Researcher: An aspartate on a helix, ringed by the antibody's heavy-chain loops, marks this site on a MoaD/ThiS family protein from a Candidatus Bathyarchaeota archaeon.

The target is: MMKITIKFYGIAYDKTGNREWRQELDEKTTIKLLLEKIVTKYPALGELVYGRDKKMLDYLAISINNRDILGLNGFNTVLHDGDMVFIMPPIGGG

The starting antibody Fv is: VH: DVQLVESGGGLVQPGGSRKLSCAASGFTISSNNMHWVRQAPEKGLEWVAYINKYDGPTYYADTVKGRFTISRDNPKNTLFLQMTSLRSEDTAMYYCARASYDDDEDLQTTDVWGAGTTVTVSS VL: DIQLTQSPASLAVSLGQRVTISCRASESLSDFGTNVLQWYQQKPGQPPKLLIYAASNLQSGVPARFSGSGSGTDFSLNIHPVEEDDIAMYFCQQTYKIPRTFGGGTKLEIK

Backbone model:
Amino acid sequence: MMKITIKFYGIAYDKTGNREWRQELDEKTTIKLLLEKIVTKYPALGELVYGRDKKMLDYLAISINNRDILGLNGFNTVLHDGDMVFIMPPIGGG
Amino acid sequence: DVQLVESGGGLVQPGGSRKLSCAASGFTISSNNMHWVRQAPEKGLEWVAYINKYDGPTYYADTVKGRFTISRDNPKNTLFLQMTSLRSEDTAMYYCARASYDDDEDLQTTDVWGAGTTVTVSS
Amino acid sequence: DIQLTQSPASLAVSLGQRVTISCRASESLSDFGTNVLQWYQQKPGQPPKLLIYAASNLQSGVPARFSGSGSGTDFSLNIHPVEEDDIAMYFCQQTYKIPRTFGGGTKLEIK
């Protein structure tokens, strides 16, 4: 089990009511699997994570330890114990 | 002018039920996060329940989970707190409150409070 | 759950003096330079009223003699000069996480 800290900002904070959510996850959990768990806990985020075709949207800016997942393996990026995942709205022009 | 007015309090026996209402004016409940906060006699403030403006799930304090239900009637601009299985520990002033999101600071505040309605649970 | 500990529980001061009320959080409330902590004033027989948000920002209509400071786990509400109208309970609140929690309150009286 890995201990992961999720941080929510902007509309993600407004939709969850939480700045921080700590989770214990199975080894080799990816960002994709994490987002599935997040939407299960906070269904109000579903429309920001999934399109009508159930494909994941590239709307939310997601980083692990200050590195955007677009510079890693995207939604297939594997999490490690102690990772801090930031979930925020897109910062314009980004 | 922005206002919240609670009603429906009173004396109730243990195990009883009570539904509180909170009428809003000057703003739309459906466009705001809302919550109930209670204050037992000579005690501090305790958050009780929260309803998100995005039609998301409701949230409850552990002390009331399974017994209380927050809901709203958007056409009537009214928030509710349905209380069941009431206990003496539920005796308090119950406040309806607006949880506004501040865009600039990225945080929630409780910027509008009702005058409160008292629920007394007594044998 | 985040616990907020206020001190003192009560105090009485003379008009014109400075008052400092402490709020200590069991976990940091600071994130990207934002302090997710509010202060409320509750006068006798009245509901709470928002006084300060984000630890240091005055809510509209609040007199400048109120100020807030702090970060991390330690926060303060300052009142200077104290006036008769300030007789009230004062509560801190965190909105960092659900459940929302309040400090135990501080009762301010005037001698």
């Amino acid at each position: 089990m890995m201990k992961i800290t999720i941080k929510f900002y902007g509309i993600a904070y407004d939709k969850t009511g939480n700045r921080e959510w700590r989770q214990e996850l199975d080894e080799k959990t990816t960002i994709k699997l994490l987002l599935e768990k997040i939407v299960t806990k906070y269904p109000a985020l579903g429309e920001l994570v999934y399109g009508r075709d159930k494909k994941m949207l590239d709307y939310l800016a997601i980083s692990i330890n200050n590195r955007d997942i677009l510079g890693l393996n995207g939604f297939n990026t594997v999490l490690h114990d102690g990772d801090m995942v930031f979930i925020m709205p897109p910062i314009g022009g980004g | 002018d922005v206002q919240l007015v609670e009603s429906g309090g009173g004396l109730v026996q243990p195990g009883g039920s009570r539904k509180l209402s909170c009428a809003a004016s000057g703003f739309t409940i459906s466009s705001n996060n809302m919550h109930w906060v209670r204050q037992a006699p000579e005690k501090g403030l305790e958050w009780v329940a929260y309803i998100n403006k995005y039609d998301g799930p409701t949230y409850y304090a552990d002390t009331v989970k399974g017994r209380f239900t927050i809901s709203r009637d958007n056409p009537k601009n009214t928030l509710f707190l349905q209380m069941t299985s009431l206990r003496s520990e539920d005796t308090a002033m119950y406040y309806c409150a607006r949880a506004s999101y501040d865009d600039d600071e990225d945080l929630q505040t409780t910027d509008v409070w009702g005058a409160g309605t008292t629920v007394t649970v007594s044998s | 759950d985040i616990q907020l500990t206020q001190s003192p529980a009560s105090l009485a001061v003379s008009l014109g003096q400075r008052v400092t009320i402490s709020c200590r959080a069991s976990e940091s409330l600071s994130d990207f330079g934002t302090n997710v902590l509010q202060w409320y004033q509750q006068k006798p027989g009245q509901p709470p009223k928002l006084l300060i948000y984000a630890a240091s920002n005055l809510q509209s209509g609040v007199p400048a003699r109120f100020s807030g400071s702090g970060s991390g786990t330690d926060f303060s509400l300052n009142i200077h000069p104290v006036e008769e109208d300030d007789i009230a309970m004062y509560f801190c609140q965190q909105t960092y996480k659900i459940p929302r929690t309040f400090g135990g309150g501080t009762k301010l009286e005037i001698k």

Modeller: That aspartate is D14. Numbering runs sequentially along each chain, and residues without a heavy-chain or light-chain label are the target's. All structures and binding effects here are predictions, so experiments might show something different.

Researcher: The first candidate has heavy-chain K to D at position 53 and Y to F at position 59, plus light-chain Y to E at position 96. The lysine pairs with D14, the heavy-chain tyrosine grazes T16 and Y42, and the light-chain tyrosine hydrogen-bonds to K7 while lying against R19 and E20. What happens?

Modeller: It is a large predicted loss, so the start remains the incumbent, our best so far. Heavy-chain D53 pairs with K15, heavy-chain F59 meets Y42, and light-chain E96 forms a salt bridge with R19. Lost contacts with D14, K7 and E20 probably outweigh these, though no single replacement can be blamed.

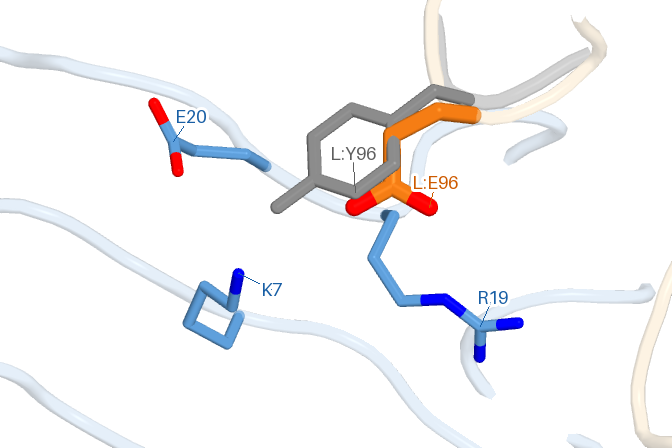
Light-chain Y to E at position 96, with the old side chain gray, the new one orange, and target K7, R19 and E20 blue. The close-ups each come from a single predicted structure, whose polar contacts are dashed; the text counts only contacts that most of the models share.

Researcher: What about heavy-chain P to T at position 57? The proline has no lasting contact with the target.

Modeller: That ranks better and becomes the incumbent. The threonine only brushes P43, but heavy-chain D55 now rests on A44 and bonds to its backbone, while heavy-chain N52 releases the D14 backbone. Removing the rigid proline may let the loop settle differently.

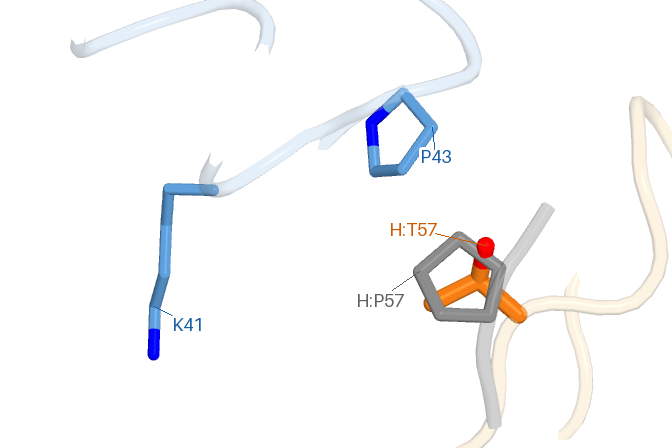
Heavy-chain P to T at position 57, near target K41 and P43.

Researcher: And heavy-chain K to R at position 53, where the lysine forms a salt bridge with D14?

Modeller: The ranking hardly moves, and the incumbent stays. Arginine keeps the bridge, suggesting that either positive side chain serves.

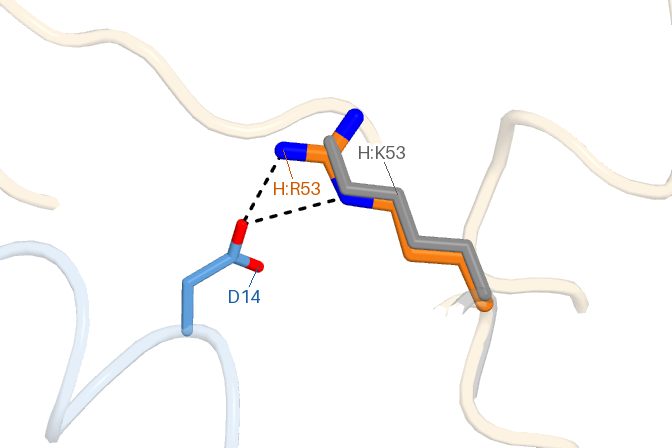
Heavy-chain K to R at position 53, beside target D14.

Researcher: Light-chain I98 lies against G17 and bonds to N18 through its own backbone. How does I to L at position 98 fare?

Modeller: It scores about level and is not kept. Leucine makes the same contacts, as seems reasonable for a similarly sized hydrophobic side chain.

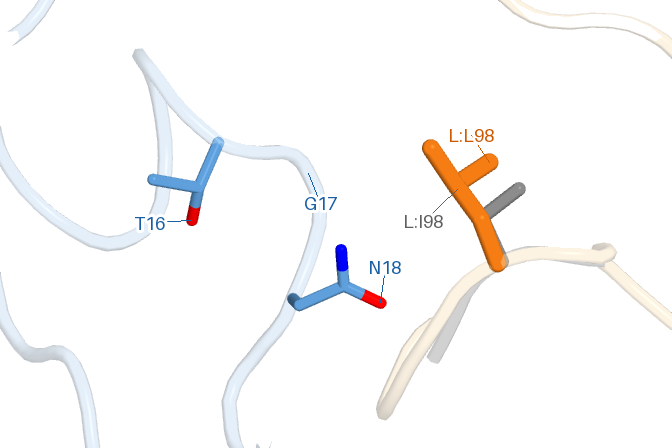
Light-chain I to L at position 98, with target T16, G17 and N18.

Researcher: Take light-chain V to A at position 36, K to V at position 97 and I to L at position 98 together. The old valine grazes Y13 and R19, the lysine pairs with E20 but sits near R22, and the isoleucine covers G17.

Modeller: This is expected to be a stronger binder, and all three carry forward. Light-chain A36 is out of steady contact, light-chain V97 rests on E20 without the salt bridge, and light-chain L98 preserves the old contacts. Heavy-chain Y59 and Q108 gain hydrogen bonds to the backbones of K41 and D14, respectively. Relieving repulsion from R22 is a plausible reason, but that replacement is not isolated.

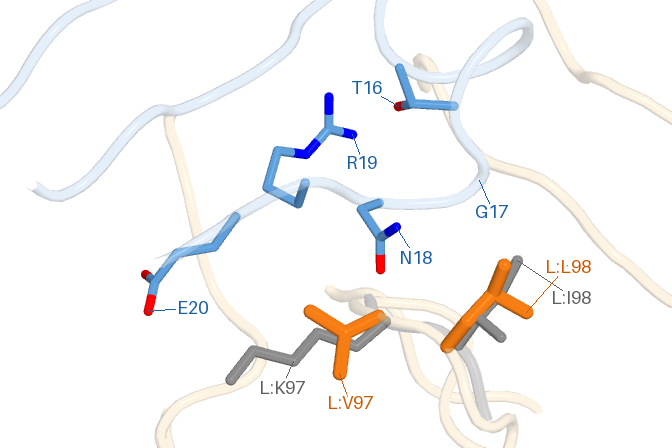
Light-chain K to V at position 97 and I to L at position 98, along target T16 through E20.

Researcher: Next are heavy-chain Y to R at position 54 and Y to F at position 59, with light-chain V to T at position 97. The first tyrosine covers I11, D14 and K15 and bonds to D14, the second touches K41 and Y42, and the valine meets E20.

Modeller: The candidate scores far below the incumbent. Heavy-chain R54 finds no steady partner, heavy-chain F59 keeps Y42 but cannot bond to K41, and light-chain T97 only skims the surface. Losing the ring against the helix may matter, though the effects are entangled.

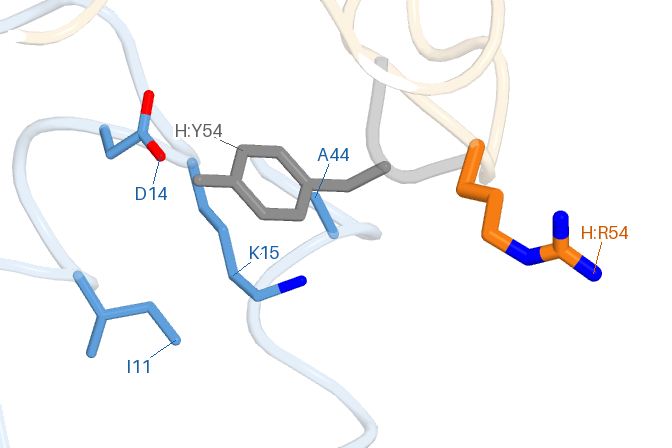
Heavy-chain Y to R at position 54, with target I11, D14, K15 and A44.

Researcher: Back at the lysine that pairs with D14, what does heavy-chain K to Y at position 53 do?

Modeller: It ranks worse. Tyrosine just grazes D14 and K15. Since arginine holds level here, the missing positive charge is the likely cause.

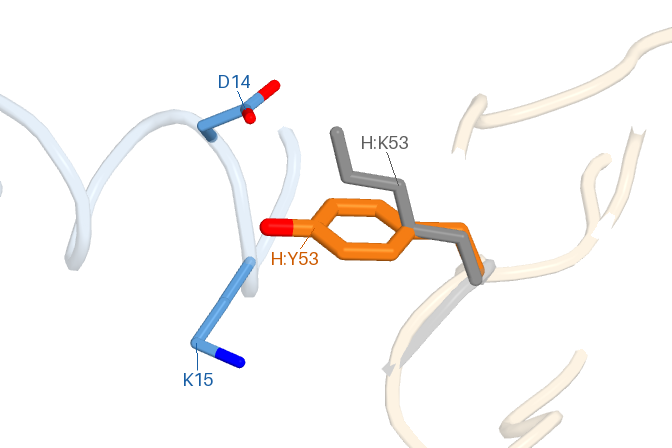
Heavy-chain K to Y at position 53, near target D14 and K15.

Researcher: Light-chain F32 sits against Y9 and F86 on the target's strands. What about F to L at position 32?

Modeller: Predicted binding is essentially unchanged, so phenylalanine stays. Leucine reaches Y9 but not F86, which suggests that the F86 contact is dispensable.

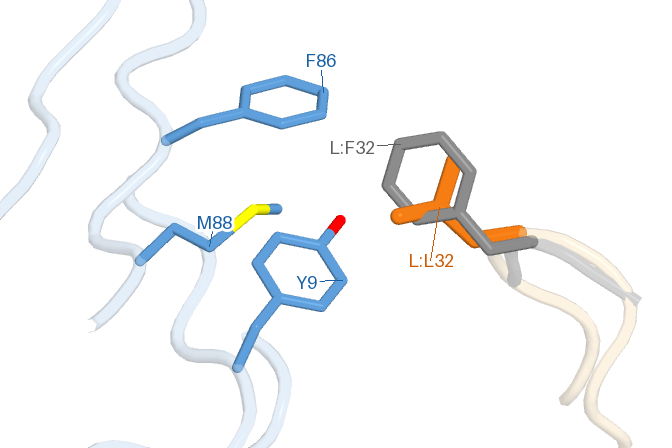
Light-chain F to L at position 32, with target Y9, F86 and M88.

Researcher: And light-chain R to I at position 100? The arginine hydrogen-bonds to the G17 backbone.

Modeller: That candidate is less likely to bind, by the model. Isoleucine makes no stable contact, presumably because it is shorter and its side chain cannot donate a hydrogen bond.

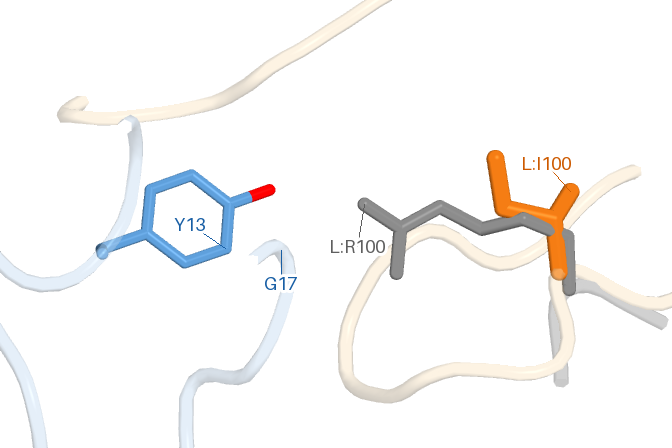
Light-chain R to I at position 100, near target Y13 and G17.

Researcher: Consider heavy-chain D to Y at position 106, with light-chain F to Y at position 32 and L to N at position 98. The aspartate pairs with R19 and bonds to the G10 backbone, the phenylalanine touches Y9 and F86, and the leucine covers G17.

Modeller: The predicted loss is large. Heavy-chain Y106 retains only its backbone bond to R19, light-chain Y32 trades F86 for M88, and light-chain N98 comes off G17 while still bonding to N18. Losing the charge partner of R19 probably contributes, but its share is unknown.

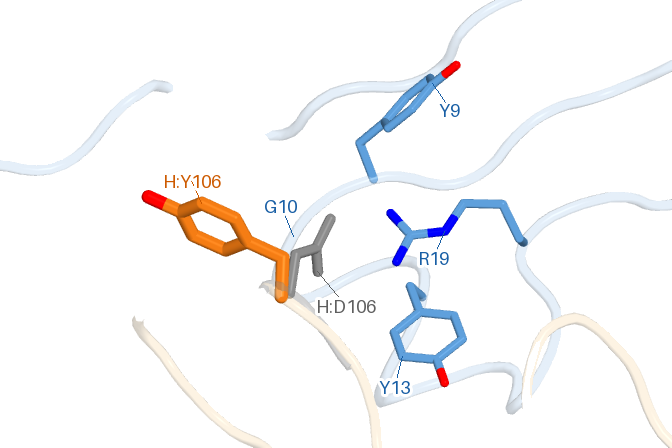
Heavy-chain D to Y at position 106, among target Y9, G10, Y13 and R19.

Researcher: Light-chain D31 has a salt bridge with K7 and a hydrogen bond to Y9. What follows from D to K at position 31?

Modeller: It is expected to be a much weaker binder. Lysine still lies against Y9 and R19, but the polar interactions vanish. With K7 and R19 nearby, this patch appears to favor a negative charge.

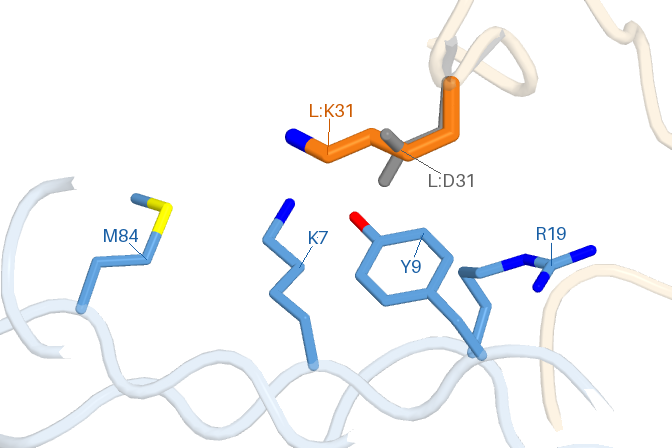
Light-chain D to K at position 31, with target K7, Y9, R19 and M84.

Researcher: How about light-chain R to L at position 100, again replacing the arginine that bonds to G17?

Modeller: It scores below the incumbent. Like isoleucine, leucine has no steady contact, supporting the idea that this backbone needs a hydrogen-bond donor within reach.

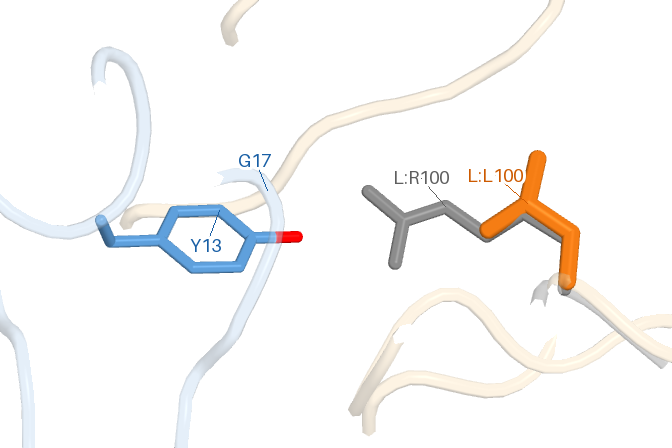
Light-chain R to L at position 100, near target Y13 and G17.

Researcher: Heavy-chain Y101 lies across G10, Y13 and D14. What does Y to S at position 101 give?

Modeller: A predicted loss. Serine falls short of the target, and heavy-chain K53 and Y54 lose their polar links to D14. The ring may both fill space and steady the neighboring contacts.

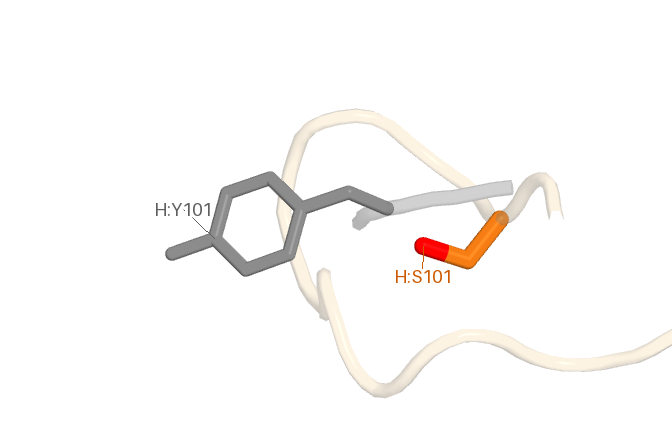
Heavy-chain Y to S at position 101, with the old binder laid onto the new pose and no target residue close enough to draw.

Researcher: Now take heavy-chain T to G at position 57 and D to G at position 106, plus light-chain Y to L at position 96. The threonine brushes P43, the aspartate holds G10 and R19, and the tyrosine contacts K7, R19 and E20.

Modeller: This ranks far worse. Heavy-chain G57 is out of contact, heavy-chain G106 loses the G10 bond and R19 salt bridge, and light-chain L96 loses K7 and E20. Backbone bonds to R19 survive, so the missing side-chain interactions are a likely joint cause.

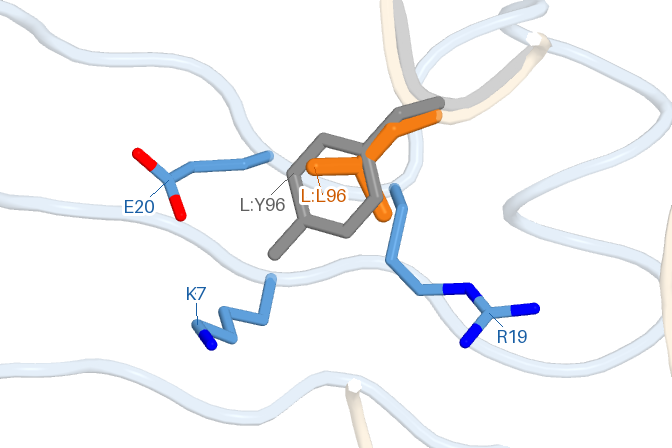
Light-chain Y to L at position 96, beside target K7, R19 and E20.

Researcher: What about heavy-chain Y to F at position 54? That tyrosine covers I11, D14 and K15 and hydrogen-bonds to D14.

Modeller: It roughly ties with the incumbent, which stays. Phenylalanine keeps the packing without the bond, so the ring seems to matter more than its hydroxyl.

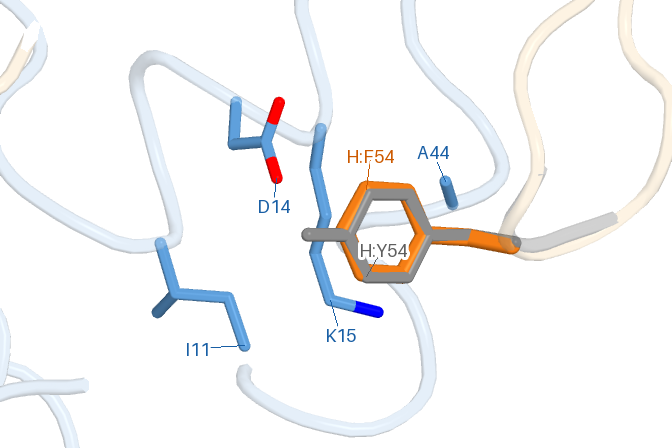
Heavy-chain Y to F at position 54, with target I11, D14, K15 and A44.

Researcher: Suppose heavy-chain Y to F at position 54, against that helix, comes with light-chain F to L at position 32 and Y to L at position 96. The light-chain phenylalanine touches Y9 and F86, and the light-chain tyrosine touches K7, R19 and E20.

Modeller: By the model, this is far less likely to bind. Most of their packing survives, but the hydrogen bonds to D14 and K7 go, as does the salt bridge from heavy-chain K53. The first two replacements are each neutral alone, which points toward light-chain L96 without excluding a combined effect.

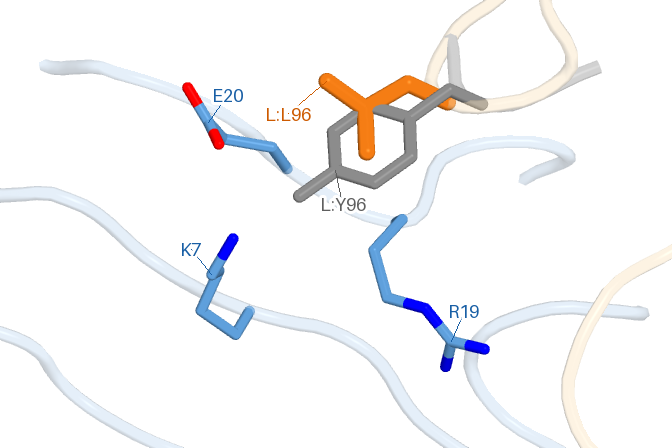
Light-chain Y to L at position 96 in this combination, with target K7, R19 and E20.

Researcher: And light-chain Y to L at position 96 alone, starting from those same contacts with K7, R19 and E20?

Modeller: It scores far below the incumbent. Leucine keeps the backbone bond to R19 and still lies against R19 and E20, but cannot hydrogen-bond to K7. Heavy-chain contacts also shift, letting go of A44 and K41. The tyrosine probably helps set the whole pose, although its ring and hydroxyl are not tested separately.

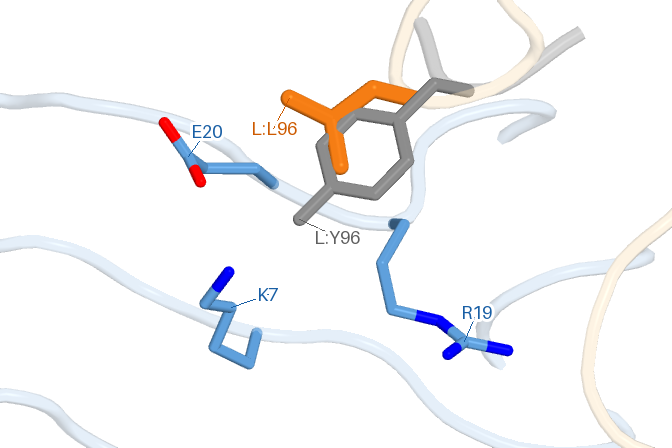
Light-chain Y to L at position 96 alone, with target K7, R19 and E20.

Researcher: Which design is best overall?

Modeller: The incumbent carrying heavy-chain P to T at position 57 and light-chain V to A at position 36, K to V at position 97 and I to L at position 98. It ranks far better than the start, and its interface is predicted with confidence.

Its sequence is: VH: DVQLVESGGGLVQPGGSRKLSCAASGFTISSNNMHWVRQAPEKGLEWVAYINKYDGTTYYADTVKGRFTISRDNPKNTLFLQMTSLRSEDTAMYYCARASYDDDEDLQTTDVWGAGTTVTVSS VL: DIQLTQSPASLAVSLGQRVTISCRASESLSDFGTNALQWYQQKPGQPPKLLIYAASNLQSGVPARFSGSGSGTDFSLNIHPVEEDDIAMYFCQQTYVLPRTFGGGTKLEIK

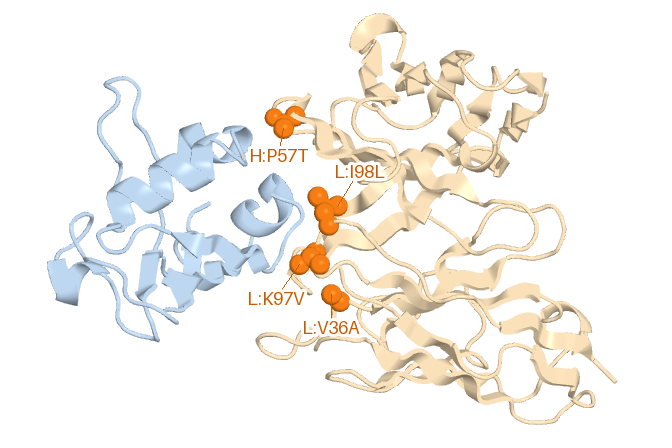
The final complex, with the target pale blue, the binder pale orange, and side chains that differ from the start as orange spheres.

Researcher: So what does this target want from a binder?

Modeller: The predictions favor an acid at light-chain 31 and tyrosine at light-chain 96, both engaging K7. Around D14, they favor lysine or arginine at heavy-chain 53, tyrosine at heavy-chain 101 and probably an aromatic ring at heavy-chain 54. The G17 backbone suits a long donor, arginine, at light-chain 100. Aspartate at heavy-chain 106 appears to suit R19, though that evidence comes only from combinations.

They also favor threonine over proline at heavy-chain 57, and possibly an uncharged residue at light-chain 97, near R22. Light-chain 32 and 98 tolerate conservative hydrophobic replacements. What they disfavor is reversing or removing the charges facing K7 and D14, shrinking the ring over Y13, and putting aliphatic side chains where hydrogen bonds reach K7 or G17.